The target was a DUF1722 domain-containing protein from Lactobacillales.

Target sequence: MSDASLKTYQKQWAYQKYWVMAHSQQHYNALRELFKGNQWSEEKVLTFHCLIEEAQAIPPTVKSLRTAYQHVWGYFKKVASQEEKDHFKDLDAQLETKSEEMLCFLQEMTAHYQPSYLLSCRLITKGP

Starting nanobody, numbered sequentially along the chain: QLQLVESGGGLVQAGGSLRLSCTASGFSFAMGWFRQGPGKEREFVASIFVSSGITYYADSVKGRFTISRDNAKNTLYLQMNSLKSEDTAVYYCAAVTNREITRVDIRDYYEYWGKGTRVTVSS

Computed backbone of the complex, before any changes:
């Protein structure tokens, strides 16, 4: 398997990592581990796709969504206004009932601040 | 498909005030005001995100202009106070309905535009 294949799947992992975290911490950990070690292989490609498909079958929980959205929020901590920080805190405290509002707010923040990573982040651009 | 109709432009003396309105035919994710002065490129003035209500302003208008929205009427407002001659421009209402986010210049982010309303500030 070529260096071009590895780079392709590293980009796919970067795109999907917070989406996977929102569905399953265990699958997030397994996918992270897949990119460690010596050689990229066809077996690792098949495992990558299998783990993504398994994550799709696991519904997000409030706990896993909170963890994923808090990681996304980390991209805004240094630039956010106090009004924006207060809004995040309010939505985070009510995430059980406000998870759709939290996603919409993080999308608004991404549209405004244009952070490079989040512009191509599956969780933010497509939702959980 | 979304239609935006501005009103409220006119001639006003420097130091005066003017309120622009923009009626939208449907729901938006974000709305904003842009302006184009004589011989200049269209520039950002102010924006509001519909869900959070959070607003943003160009540095040149902070403290003088206030953007707001009446959700029941689907109407966007721009209150312009302490007007200066450099505020002379055609003012455009803009909106985006799609929550999909791409890397674009702020002017390219907005999908729908009104025809504009002219504001002239006499010195």
């Amino acid at each position: 398997m070529s260096d071009a294949s590895l780079k392709t799947y590293q980009k796919q992992w970067a795109y999907q990592k917070y989406w996977v975290m929102a569905h399953s911490q265990q699958h997030y950990n397994a996918l992270r581990e897949l990119f460690k070690g010596n050689q990229w292989s066809e077996e690792k490609v098949l495992t990558f796709h299998c783990l993504i498909e398994e994550a799709q079958a696991i519904p997000p929980t409030v706990k896993s969504l909170r963890t994923a959205y808090q990681h996304v929020w980390g991209y805004f901590k240094k630039v956010a206004s106090q009004e924006e920080k207060d809004h995040f805190k309010d939505l985070d405290a009510q995430l059980e009932t406000k998870s759709e509002e939290m996603l919409c707010f993080l999308q608004e923040m991404t549209a405004h601040y244009q952070p490079s990573y989040l512009l191509s982040c599956r969780l933010i651009t497509k939702g959980p | 498909q979304l239609q935006l109709v501005e009103s409220g432009g006119g001639l006003v003396q420097a130091g005066g005030s003017l309120r622009l309105s923009c009626t939208a035919s449907g729901f938006s994710f974000a709305m904003g005001w842009f302006r184009q002065g004589p011989g200049k490129e269209r520039e950002f003035v102010a924006s509001i995100f519909v869900s959070s209500g959070i607003t943003y302003y160009a540095d040149s208008v902070k403290g003088r202009f206030t953007i707001s929205r009446d959700n029941a009427k689907n109407t966007l407002y721009l209150q312009m106070n302490s007007l200066k001659s450099e505020d002379t421009a055609v003012y455009y209402c803009a909106a985006v309905t799609n929550r999909e986010i791409t890397r674009v210049d702020i002017r390219d982010y907005y999908e729908y535009w009104g025809k504009g309303t002219r504001v002239t500030v006499s010195s």

All structures and binding outcomes here came from computation, and none was measured.

The first step changed Arg99 to Leu in the binder's CDR3 loop. The arginine lay against target Cys104 and hydrogen-bonded to target Gln107. The variant scored far below the starting design, which remained the reference. It could not be placed reliably on the target, so its contacts were unknown. Leucine's side chain cannot form hydrogen bonds, and the link to Gln107 may have mattered in the loop as it then stood.

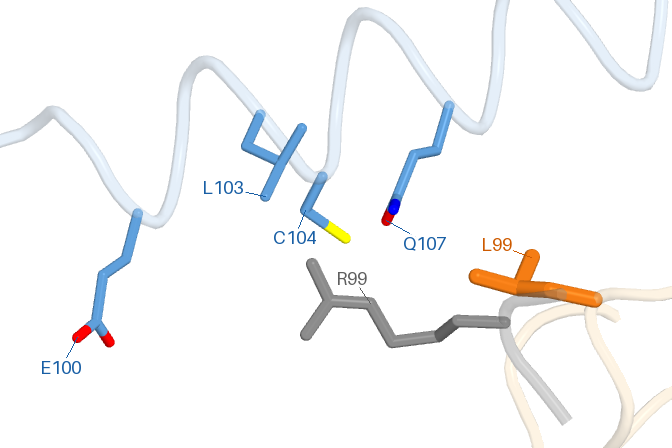
Arg99 to Leu, laid onto the earlier design's pose, with the old side chain in gray, the new one in orange, and target Glu100, Leu103, Cys104 and Gln107 in blue. The close-ups each come from a single predicted structure, whose polar contacts are dashed; the description keeps to bonds found in a majority of the models.

Next came Tyr56 to Arg, in the binder's CDR2 region, where the tyrosine hydrogen-bonded to target Glu84 and rested against both Glu84 and His112. Computed binding went down sharply. No dependable binding mode emerged. Arginine could in principle pair with glutamate, but it probably could not replace a rigid ring that met His112 while holding a hydroxyl toward Glu84.

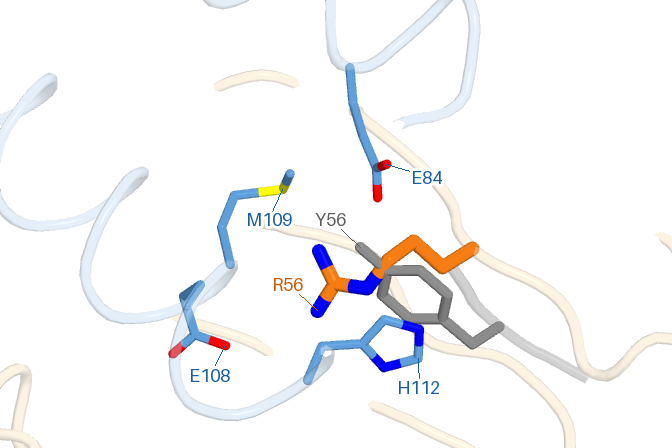
Tyr56 to Arg, with target Glu84, Glu108, Met109 and His112.

The third step took binder Ile54 to Lys, also in CDR2. The isoleucine touched target Glu83, Glu84 and Phe105. This substitution was predicted to destabilize the complex greatly, and it left the binder's position uncertain. Two nearby glutamates might seem to invite a positive charge, but the site more likely depended on nonpolar contact with Phe105 and the glutamates' carbon stems.

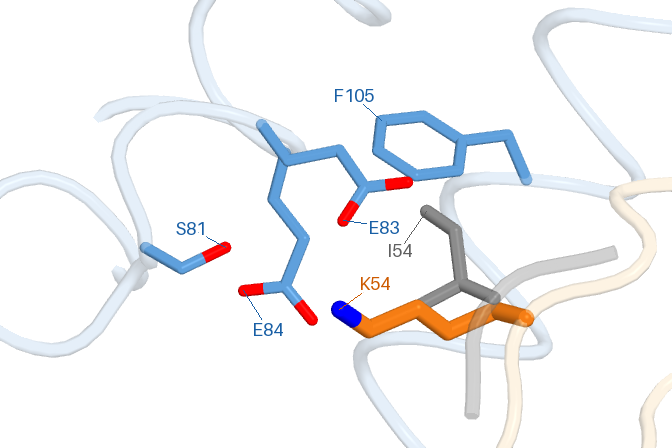
Ile54 to Lys, with target Ser81, Glu83, Glu84 and Phe105.

In CDR1, binder Phe29 to Tyr added a hydroxyl to a ring that sat against target Cys104, Gln107 and Glu108. The change was computed to be unfavorable, and the starting design stayed the reference. There was no trustworthy structure to inspect, though the hydroxyl may have been crowded or left without a partner.

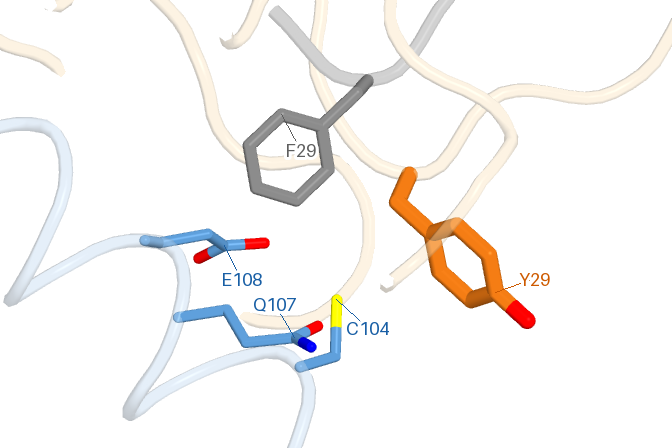
Phe29 to Tyr, with target Cys104, Gln107 and Glu108.

The fifth step was binder Tyr109 to Gln, late in CDR3, where the tyrosine touched target Ala111. Computed binding went up, and the variant became the reference. The glutamine had no persistent target contact in this structure, but its neighbors shifted. Binder Phe29, Ser52 and Ile101 gained contacts with target Ala111, Phe105 and Leu119, respectively, while binder Phe49, Tyr56 and Ile101 lost their packing against target Ala111, Glu84 and Thr110. Removing the bulky ring may have let the loops settle differently.

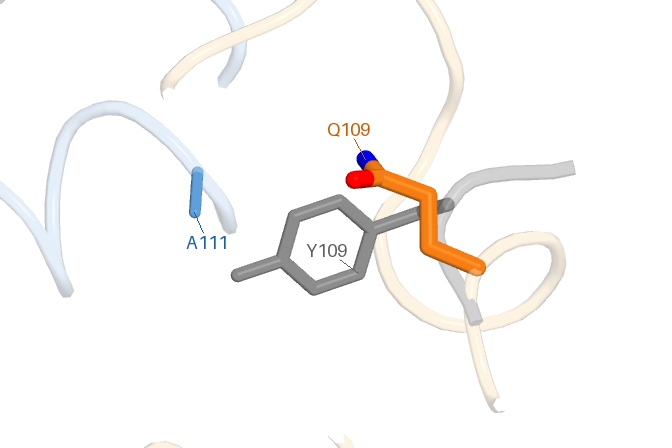
Tyr109 to Gln, with target Ala111.

Binder Val96 to Ile then enlarged a residue near the base of CDR3 that had no lasting contact with the target. The variant scored above the reference and replaced it. Isoleucine made no lasting contact either, so the contacts did not explain the gain. Better support of the loop from within was one possibility.

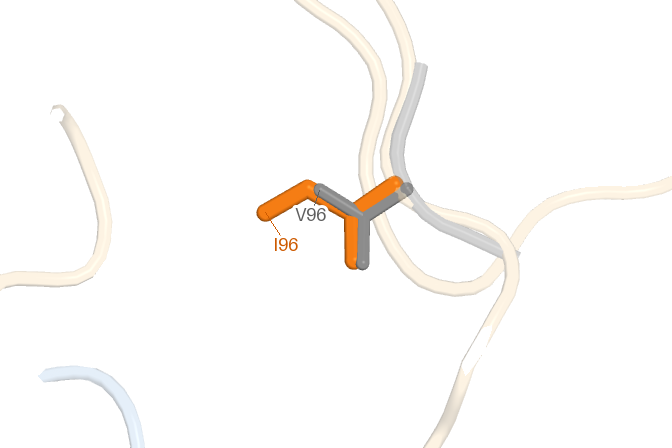
Val96 to Ile, with no target residue near enough to be drawn.

With Gln109 and Ile96 in place, binder Tyr56 to Arg was tried again. Here the tyrosine hydrogen-bonded to target Glu84 and leaned on target His112. The substitution was computed to be strongly unfavorable. Once more the complex had no reliable arrangement, suggesting that a flexible, charged side chain was a poor stand-in for the ring in either background.

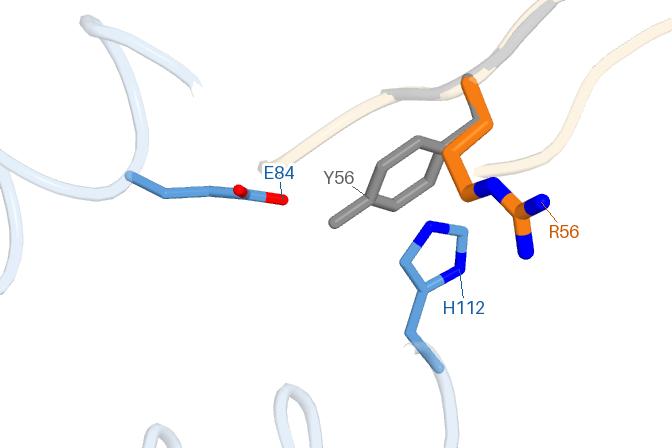
Tyr56 to Arg, laid onto the earlier design's pose, with target Glu84 and His112.

The eighth step changed binder Glu100 to Leu in CDR3. The glutamate had no consistent partner on the target. This was predicted to stabilize the complex and was carried forward. Leucine reached target Gln107, Thr110, Ile124 and Thr125, a patch whose methyl and methylene groups probably suited it better than a carboxylate. Beside it, a backbone hydrogen bond to target Gln114 passed from binder Thr102 to Ile101, and contact with target Leu119 passed the other way. Binder Ile101 also left target Gln107, while binder Tyr56 regained its packing against target Glu84.

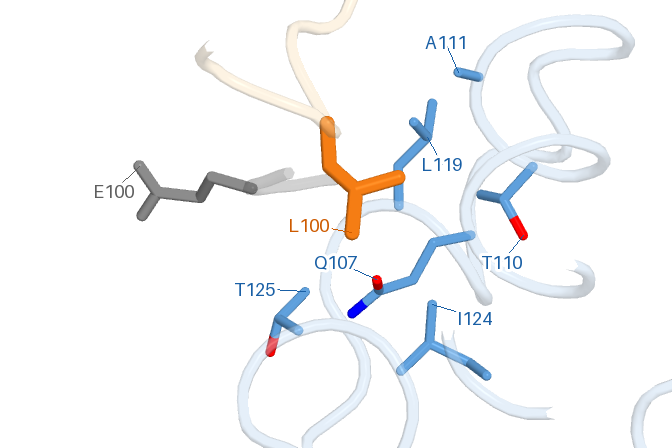
Glu100 to Leu, with the old binder laid onto the new pose, beside target Gln107, Thr110, Ala111, Leu119, Ile124 and Thr125.

Binder Arg99 to Leu then came up again, with the arginine now making only its hydrogen bond to target Gln107. Computed binding rose, making this the new reference. Leucine lay along target Gln107, Glu108 and Ala111, and binder Phe29 lost contact with those same residues. The identical substitution had scored far below the reference in the first step, so its effect depended on its surroundings. Perhaps Leu100 now anchored the loop and made the hydrogen bond dispensable, but Gln109 and Ile96 had also arrived in between, and no variant separated their roles in the reversal.

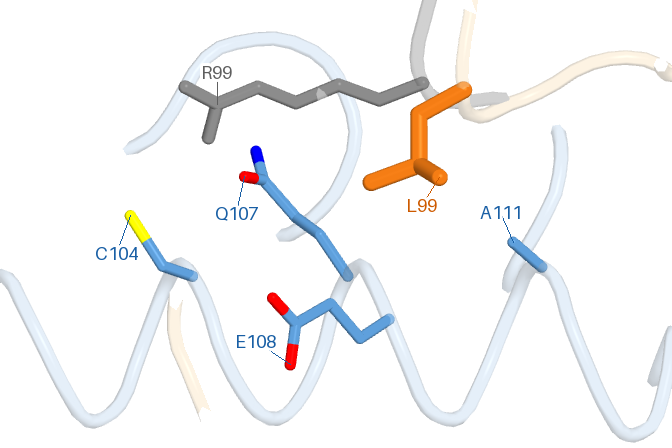
Arg99 to Leu, with target Cys104, Gln107, Glu108 and Ala111.

The tenth step was binder Phe49 to Asn, in CDR2, where the ring spanned target Glu108, Ala111 and His112. The variant scored far below the reference. Asparagine kept only the Glu108 contact, and was probably too small and polar to cover neighboring turns of the helix.

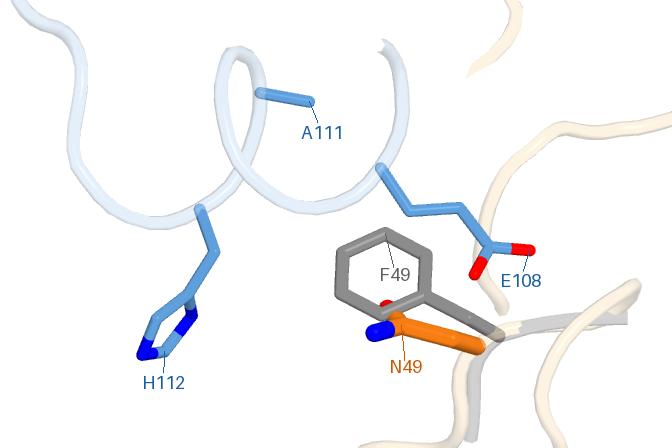
Phe49 to Asn, with target Glu108, Ala111 and His112.

Binder Gln109 to Asn shortened a side chain that, by this stage, hydrogen-bonded to the backbone of target Ala111. Computed binding fell steeply. Asparagine only grazed Ala111, binder Phe49 lost that residue too, and binder Thr102 came away from target Leu119. Together with the earlier tyrosine result, this suggested that the position suited a slender amide with enough reach to meet the target backbone.

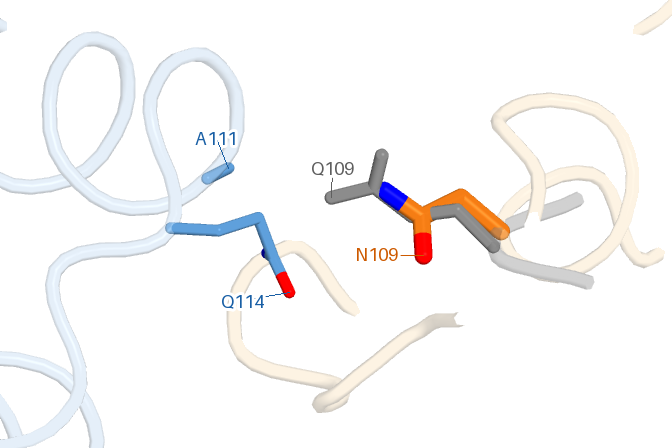
Gln109 to Asn, with target Ala111 and Gln114.

Back in CDR2, the next substitution was binder Ser52 to Arg. The serine touched target His87 and hydrogen-bonded to target Glu108 through both its backbone and its side chain. The prediction was a severely destabilized complex, with no well-defined placement of the binder. Arginine was likely too large for a spot where a small residue held the carboxylate close to the main chain.

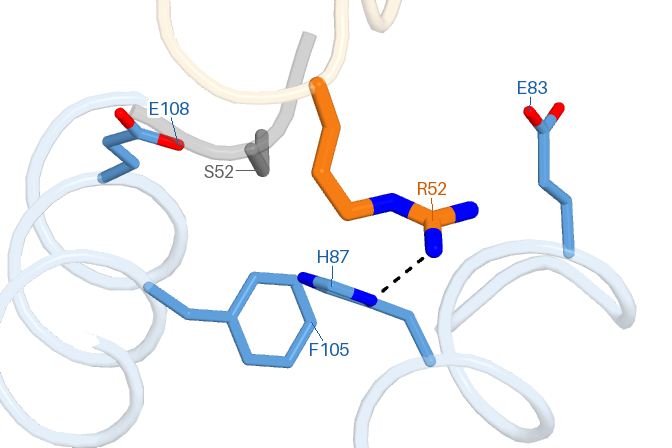
Ser52 to Arg, with target Glu83, His87, Phe105 and Glu108.

The thirteenth step changed binder Tyr56 to Thr. The tyrosine was hydrogen-bonded to target Glu84 and nestled against Glu84 and His112. Threonine was computed to be highly unfavorable, and its contacts could not be assigned with confidence. It retained a hydroxyl, but on a much shorter side chain. As with arginine, the likely problem was losing tyrosine's combination of aromatic surface and well-placed donor.

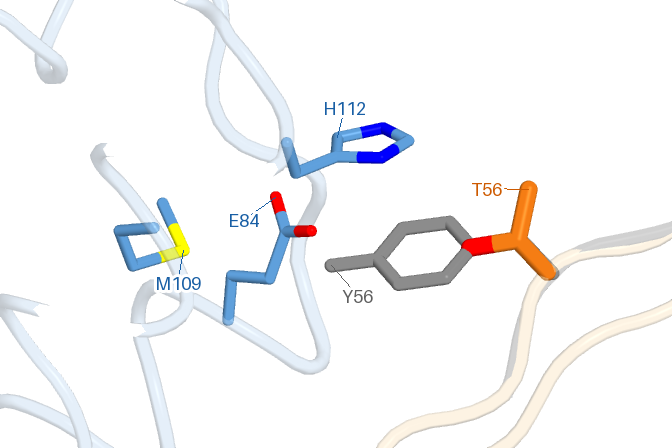
Tyr56 to Thr, laid onto the earlier design's pose, with target Glu84, Met109 and His112.

In CDR3, binder Arg103 to Asn replaced a residue that hydrogen-bonded to the backbone of target His112, lay against target Gln114, and bonded to Gln114 through its own backbone. Computed binding dropped a long way. Asparagine merely brushed target Gln114 and Leu119. Binder Ile101 picked up target Gln107, Thr110 and Leu119, but binder Phe49 lost target Ala111, and binder Ser51 and Ser52 lost their backbone bonds to target Glu108. Shortening this side chain apparently disturbed the fit as far away as CDR2.

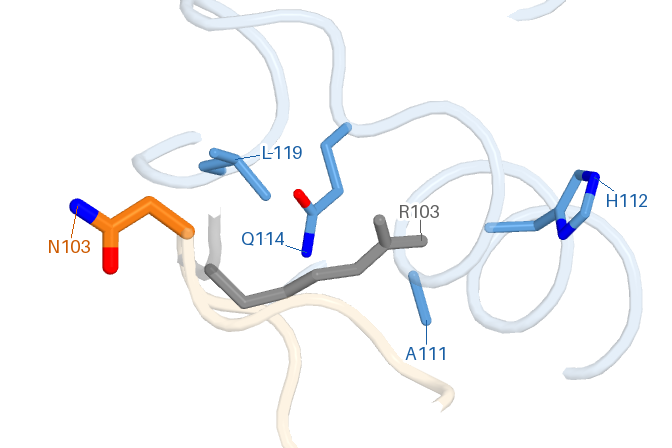
Arg103 to Asn, with target Ala111, His112, Gln114 and Leu119.

Binder Arg103 to Gln put a longer amide in place of the same arginine, with its links to target His112 and Gln114. The variant scored far below the reference. Glutamine kept the backbone bond to Gln114 but neither the packing there nor the bond to His112, and binder Phe49 again lost target Ala111. Both amides probably lacked the reach and charged tip that let arginine engage the end of the helix.

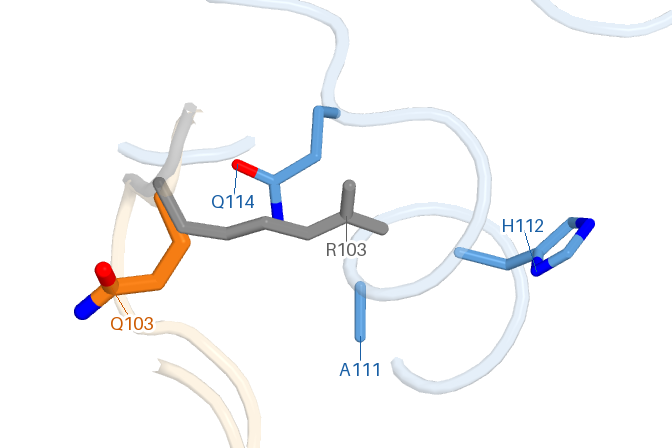
Arg103 to Gln, with target Ala111, His112 and Gln114.

The best design overall was the reference from the ninth step, which combined Val96 to Ile, Arg99 to Leu, Glu100 to Leu and Tyr109 to Gln. It scored far above the start, and its interface was predicted with confidence.

Final sequence: QLQLVESGGGLVQAGGSLRLSCTASGFSFAMGWFRQGPGKEREFVASIFVSSGITYYADSVKGRFTISRDNAKNTLYLQMNSLKSEDTAVYYCAAITNLLITRVDIRDQYEYWGKGTRVTVSS

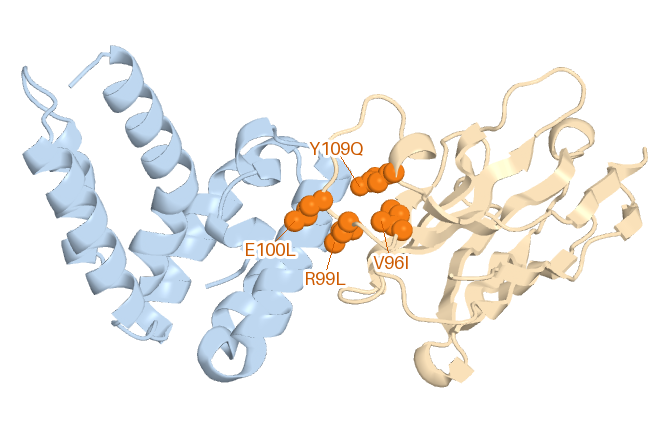
The whole final complex, with the target in pale blue, the binder in pale orange, and side chains that differ from the start as orange spheres.

The predictions favored a binder that gripped the target helix around Gln107 to His112 with both CDR2 and CDR3. On the CDR2 side, that meant an aromatic Phe49 over target Glu108, Ala111 and His112, with Ser51 and a small Ser52 hydrogen-bonding to Glu108. It also meant a nonpolar Ile54 against target Phe105, and Tyr56 bridging target Glu84 and His112.

In CDR3, the predictions favored leucine at binder position 100, reaching target Ile124 and Thr125, and leucine at 99 only once the other retained substitutions were present. Binder Ile101 and Thr102 met target Gln114 and Leu119, while the long polar side chains of Arg103 and Gln109 reached the target backbone at His112 and Ala111. Isoleucine was preferred to valine at 96 without any steady target contact.

The changes to avoid, by these predictions, were long positive side chains at binder positions 52, 54 and 56 despite the nearby target glutamates, loss of the rings at 49 and 56, shorter side chains at 103 and 109, and, at least in the starting background, an added hydroxyl at 29.